User: The target is an HTH hxlR-type domain-containing protein from Levilactobacillus.

Target sequence: MPISTQPTDCALPTEPRDYYHEDCPVLYALGKVDQKWKLPILWQIAGHHGLRYNELKRQVRGVTNTMLTKSLRELESDGLVSRHATSTVPPEVAYRLTLKGKQLLVTLQDLHQWGVTQLKQERRQQHAN

Starting minibinder: NNKEELFKEQFKEILEKYEDGSEEMKELVEFLKENVENMSAKNLLAMLELVLEDPEEFKEDYGEDAVEAVEELIKLVKEFLRENQ

Model: Every structure and binding outcome here is computed rather than measured.

User: Taking the best design so far as the template, should I expect Met47Arg to leave binding intact, or change it?

Model: Change it, much for the worse, the predictions say. Met47, on the binder's third helix, lies against target Lys102, Gln103 and Val106. With arginine, no reliable complex emerges, perhaps because a positive charge fits poorly between a lysine and a valine.

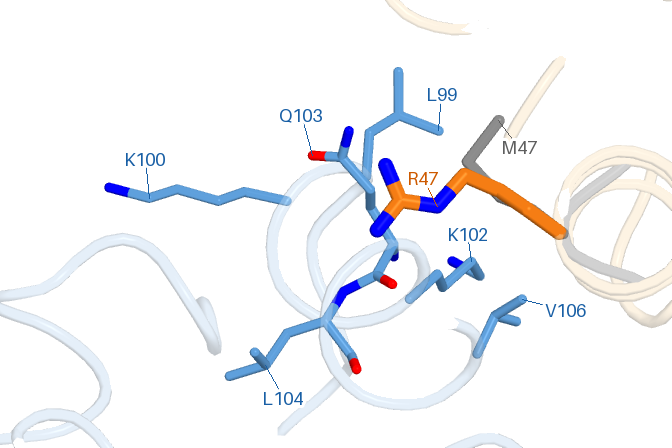
Met47Arg overlaid on the earlier pose near target Lys102, Gln103 and Val106, with the old side chain gray, the new orange and target residues blue. These views use one predicted model apiece and draw its polar contacts as dashes; some don't hold up in repeat predictions, and the text doesn't count them.

User: Tell me whether Phe58Tyr affects binding.

Model: It seems to: predicted binding weakens. Phe58, on the binder's fourth helix, only grazes target Leu99, and the mutant has no dependable pose. The added hydroxyl may be hard to accommodate.

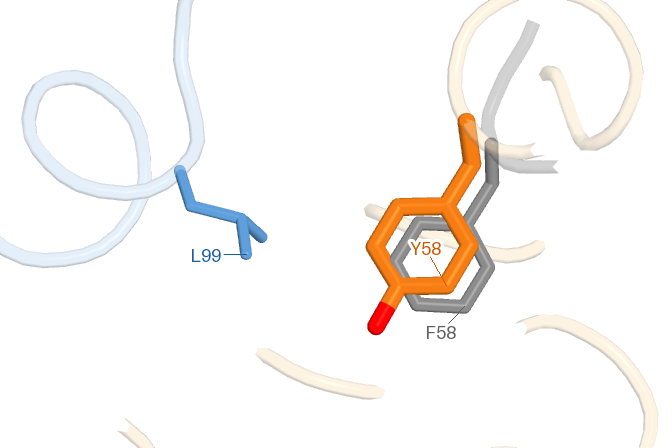
Phe58Tyr beside target Leu99.

User: Suppose Val51Ile were present. Would this become a poorer binder?

Model: No, a better one, as modelled. Val51, on the third helix, hardly reaches target Leu99 and Lys102, whereas isoleucine rests against both. Its extra carbon probably fills a gap. This mutant becomes the template.

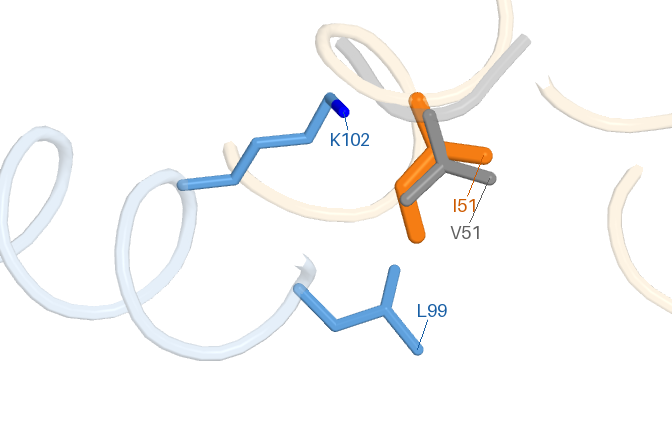
Val51Ile with target Leu99 and Lys102.

User: True or false: relative to the template, Leu50Phe/Glu57His would favor binding.

Model: True, by prediction. Leu50 touches target Lys102, while the larger phenylalanine also reaches target Ala46, Leu97 and Leu105, a nonpolar patch suited to an aromatic ring. His57 gives up the glutamate's salt bridge to target Lys102, but stays against target Arg96 and hydrogen-bonds to it. Binder Ile51 loses its Lys102 contact. The credit cannot be divided, and both mutations join the template.

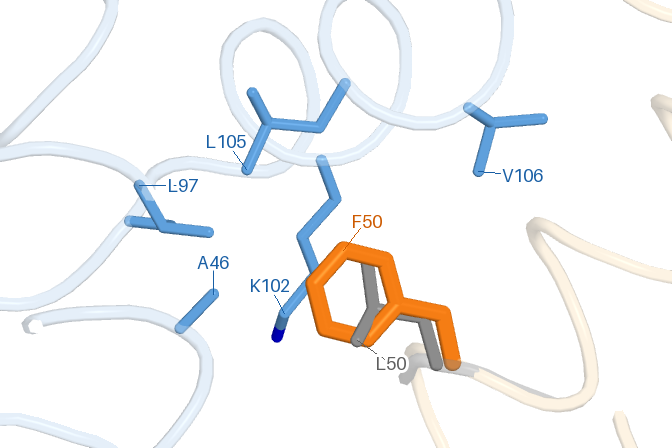
Leu50Phe among target Ala46, Leu97, Lys102 and Leu105.

User: Gain, loss or no change from Ala46Met/Phe58Tyr?

Model: A large predicted loss. Binder Met46 keeps the alanine's contact with target Val106 and adds target Gln109, while Tyr58 sits closer against target Leu99. Binder Met39 and Met47 gain contacts too, so the contacts don't explain the result. Tyr58 is suspect, having already fared poorly alone.

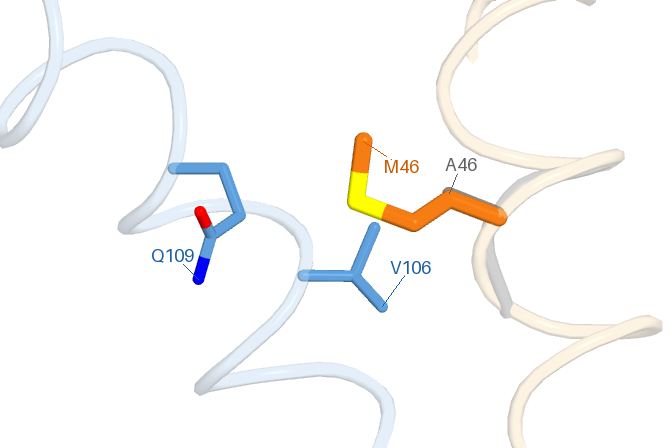
Ala46Met near target Val106 and Gln109.

User: Should I expect Asn43Gln to leave binding intact, or change it?

Model: Leave it intact, according to the predictions. Both amides lean on target Val106 from the third helix, and the longer one finds no new partner. The template keeps Asn43.

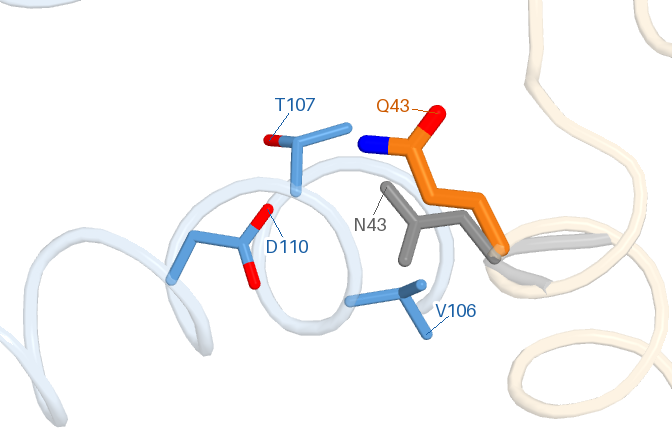
Asn43Gln near target Val106, Thr107 and Asp110, with the old binder overlaid on the new pose.

User: Tell me whether Ile51Glu/Glu60Asp affects binding.

Model: It seems to: computed binding weakens sharply, leaving no trustworthy pose. In the template, Ile51 covers target Leu99 and Glu60 forms a salt bridge with target Arg96. A carboxylate against leucine is probably costly, and the shorter aspartate may miss the arginine, but neither effect is isolated.

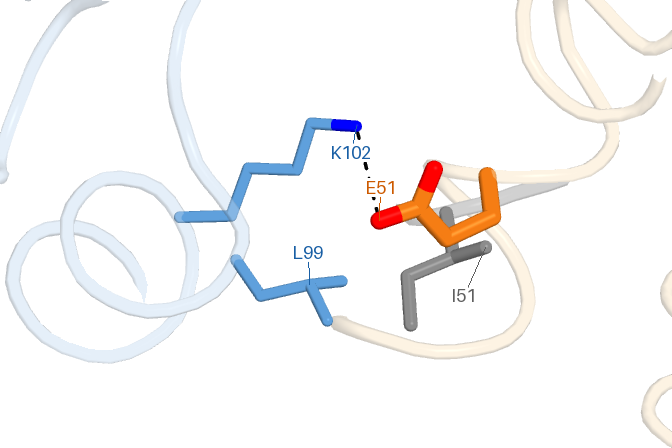
Ile51Glu near target Leu99 and Lys102.

User: Suppose Asn35Ser/Met47Leu were present. Would binding be poorer?

Model: No, it is predicted to be better. Ser35, on the second helix, preserves the asparagine's hydrogen bond to target Gln103. Met47 touches only Gln103 in this template, and leucine touches target Lys102 as well. The branched side chain may fit the lysine's hydrocarbon stem more snugly, though either mutation could be responsible. Both are carried forward.

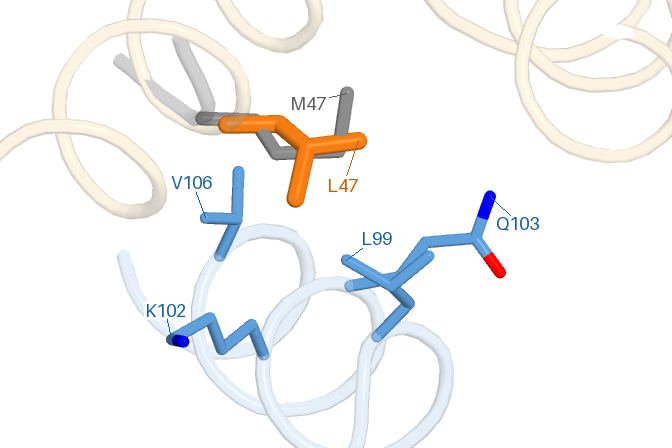
Met47Leu among target Leu99, Lys102, Gln103 and Val106.

User: True or false: Glu37Val/Glu53Gln would favor binding.

Model: False; modelled binding is about the same. Binder position 37 has no lasting target contact with either residue. Glu53 rests on target His49, which glutamine merely brushes, so that contact seems to contribute little. Neither mutation is kept.

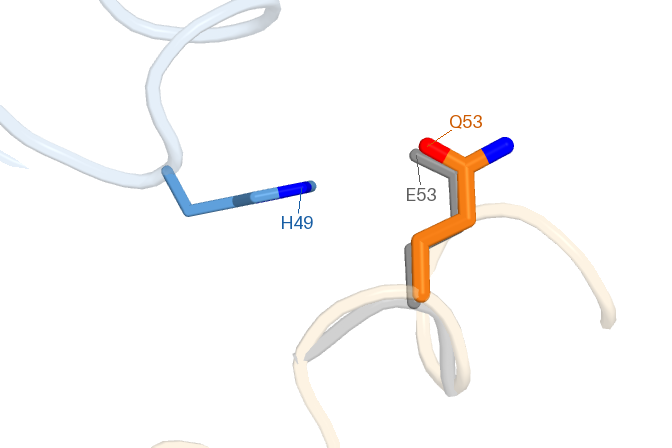
Glu53Gln beside target His49.

User: Gain, loss or no change from Glu4Met/Asn43Lys?

Model: No real change is predicted. Position 4, on the binder's first helix, stays clear of the target. Lys43 retains the contact with target Val106, and adds a hydrogen bond to target Gln109 and a salt bridge to target Asp110. These may barely repay the cost of shedding water and restraining a flexible side chain. The template stands.

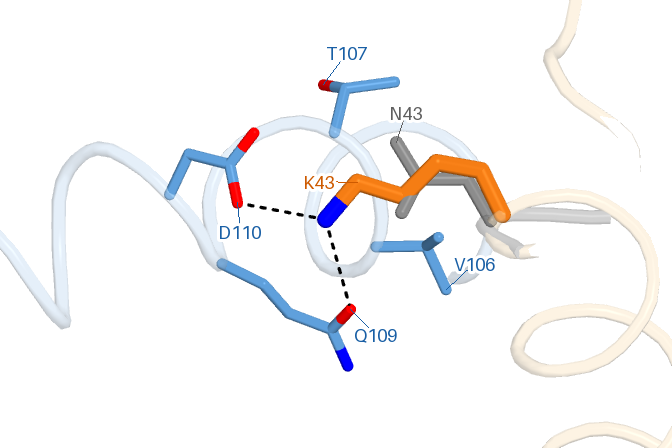
Asn43Lys with target Val106, Gln109 and Asp110.

User: Should I expect Phe50Tyr/Glu53Leu to leave binding intact, or change it?

Model: Change it, for the worse, as computed. Tyr50 holds on to target Leu97 and Lys102 but loses target Ala46, and Leu53 only skims target His49. Since loosening the His49 contact was tolerated earlier, the hydroxyl in a nonpolar patch is the likelier cause, though leucine could contribute.

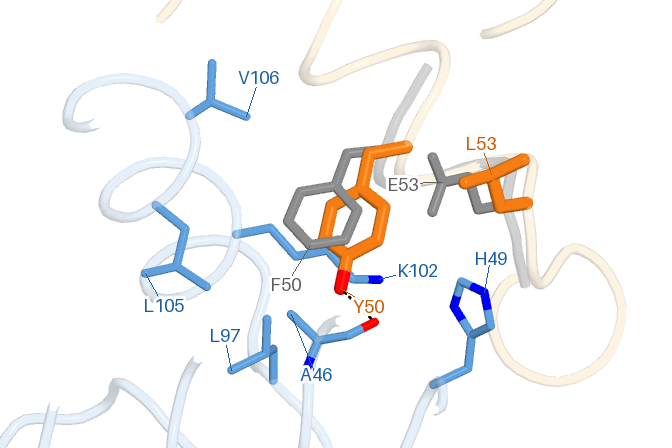
Phe50Tyr/Glu53Leu near target Ala46, His49, Leu97 and Lys102.

User: Tell me whether Phe50Asp/Asp61Leu affects binding.

Model: It seems to: binding weakens in the prediction. Asp50 trades the ring's packing on target Ala46, Leu97 and Lys102 for a salt bridge to that lysine. Leu61 trades a salt bridge with target Arg96 for contact with target His84. Elsewhere, binder Asp54 pairs with Arg96, binder His57 reaches His84, and binder Leu47 leaves target Gln103. The new contacts apparently cannot replace the lost ones.

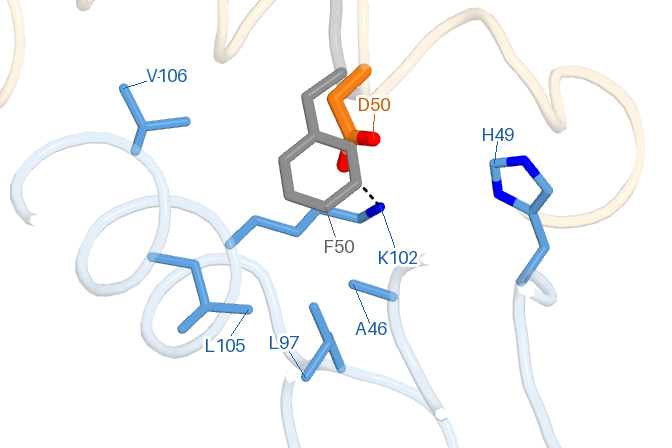
Phe50Asp near target Ala46, Leu97 and Lys102.

User: Suppose Asn2Pro were present. Would this become a poorer binder?

Model: No, it is expected to be about as good as before. Neither residue engages the target from the start of the first helix, where proline is generally easy to accommodate. The template keeps Asn2.

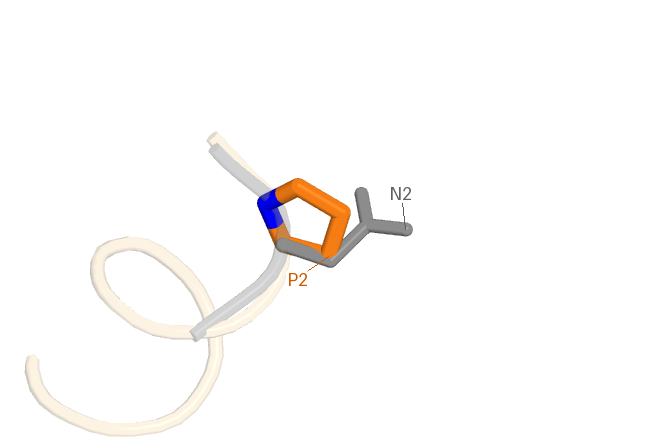
Asn2Pro, with no target residue close enough to draw.

User: True or false: Phe31Tyr/Phe50Tyr would favor binding.

Model: False; it is predicted to disfavor binding strongly. Phe31, on the second helix, lies against target Leu99 and Gln103. Tyr31 stays on Leu99 and hydrogen-bonds to its backbone and to Gln103, while binder Ser35 loses its own Gln103 bond. Tyr50 keeps the ring's contacts, reaches target His49 and hydrogen-bonds to the backbone of target Ala46. Binder Glu60 also bridges to target Arg96. These additions don't explain the loss, but burying hydroxyls may cost more than their bonds return.

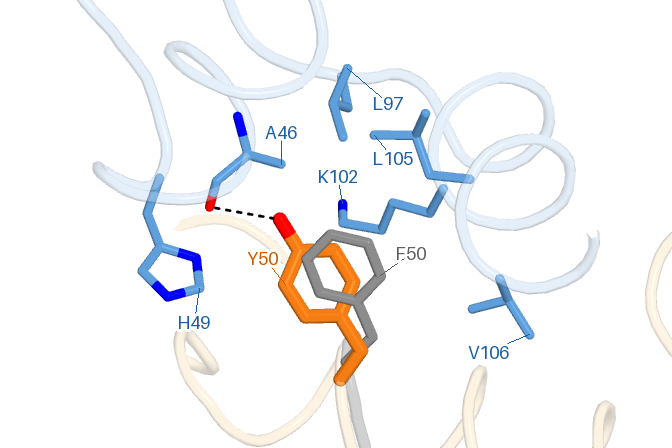
Phe50Tyr with target Ala46, His49, Leu97 and Lys102.

User: Gain, loss or no change from Glu4Met/His57Thr?

Model: Essentially no change in modelled binding, so the template stays. Met4 again makes no steady contact, and threonine leans on target Arg96 as histidine does. Histidine thus looks dispensable, hinting that Phe50 supplied the gain when the two arrived together.

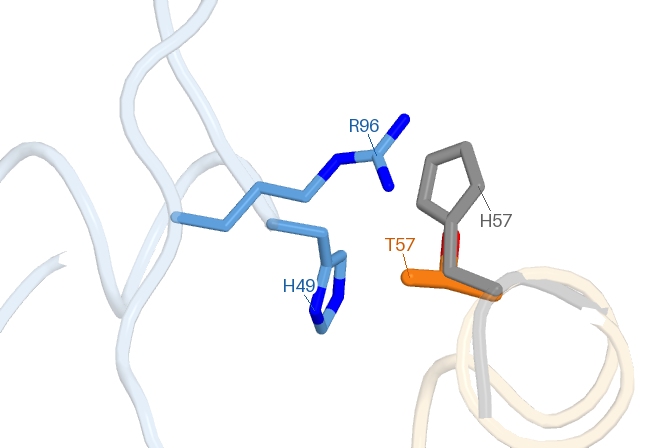
His57Thr near target His49 and Arg96.

User: Should I expect Ala46Met alone to leave binding intact, or change it?

Model: Leave it intact, the predictions suggest. Methionine touches target Val106 just as the binder's alanine does, and is not adopted. This points further to Tyr58 in the Ala46Met/Phe58Tyr loss, although the template has since changed.

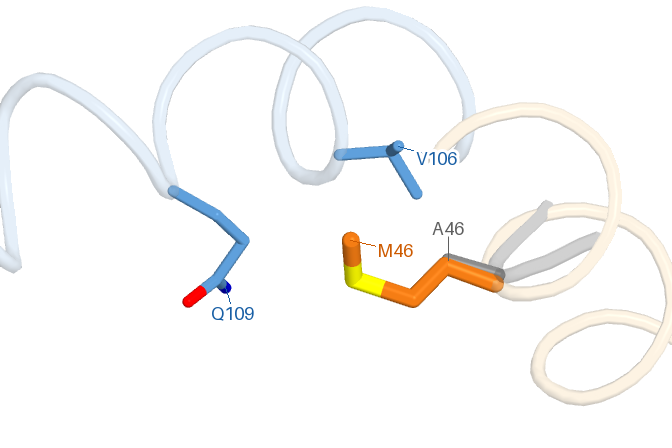
Ala46Met beside target Val106 and Gln109.

User: Tell me whether Lys8Arg affects binding.

Model: It doesn't appear to, as computed. The swap preserves the charge on the first helix, and neither side chain holds a target contact. Lys8 remains.

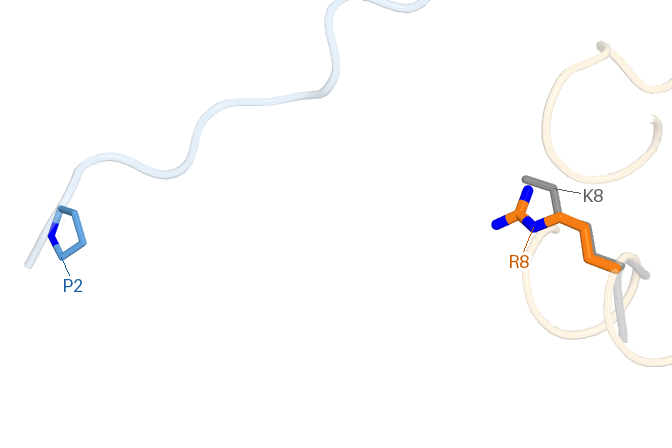
Lys8Arg with target Pro2.

User: Suppose Glu4Leu/Ala46Gln were present. Would binding be poorer?

Model: No, about as good as before, by prediction. Leu4, like the glutamate, stays off the target, and Gln46 maintains the contact with target Val106. Binder position 46 seems open enough for longer side chains, polar or not. The template is unchanged.

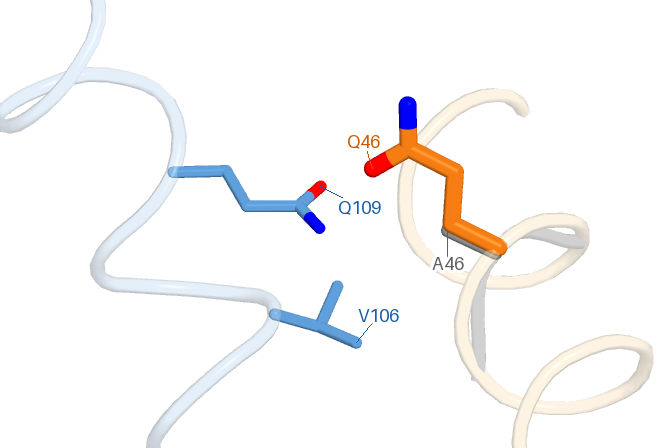
Ala46Gln near target Val106 and Gln109.

User: True or false: Met39Asn/Leu47Lys would favor binding.

Model: False; predicted binding falls steeply, with no credible pose. Met39, in the loop before the third helix, covers target Gln103 and Val106, and Leu47 meets target Lys102 and Gln103. Both mutations remove nonpolar surface. Lys47 echoes the earlier arginine by bringing positive charge toward Lys102, but Asn39 may share the blame.

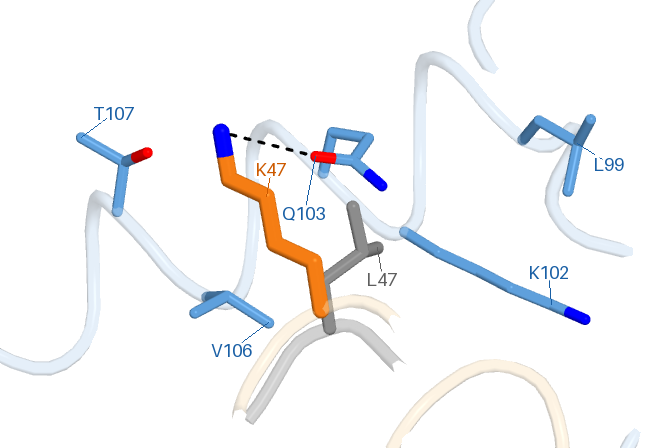
Leu47Lys near target Lys102, Gln103 and Val106.

User: Which design is best overall, and what does this target want?

Model: The best carries Asn35Ser/Met47Leu/Leu50Phe/Val51Ile/Glu57His. It is predicted to bind far better than the start, with a confidently modelled interface.

Final sequence: NNKEELFKEQFKEILEKYEDGSEEMKELVEFLKESVENMSAKNLLALLEFILEDPEHFKEDYGEDAVEAVEELIKLVKEFLRENQ

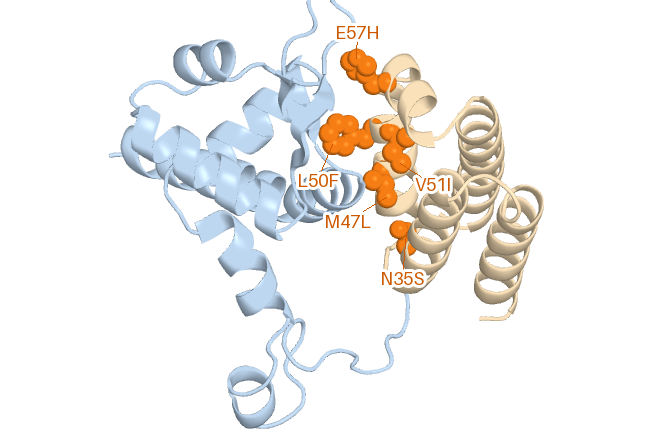
The final complex, with the target pale blue, the binder pale orange and side chains that differ from the start as orange spheres.

The predictions favor nonpolar coverage of the target helix bearing Leu99, Lys102, Gln103 and Val106. The binder's third helix provides the core: leucine at 47 against Lys102 and Gln103, phenylalanine at 50 against target Ala46, Leu97 and Lys102, and isoleucine at 51 against Leu99. Binder Phe31, Met39 and Tyr62 extend that coverage, and a small polar residue at 35 hydrogen-bonds to Gln103.

At the edges, binder His57 and Asp61 meet target Arg96, and binder Glu53 and Asp54 meet target His49. Binder positions 43, 46, 53 and 57 tolerate some variety, and the first-helix mutations make little predicted difference.

The predictions argue against positive charge at binder position 47 and tyrosine at 58. Acids at 50 or 51 and tyrosine at 31 or 50 also look unfavorable, though these appear only in double mutants. Extra hydrogen bonds and salt bridges offer no assured gain, and close nonpolar fit is the better guide.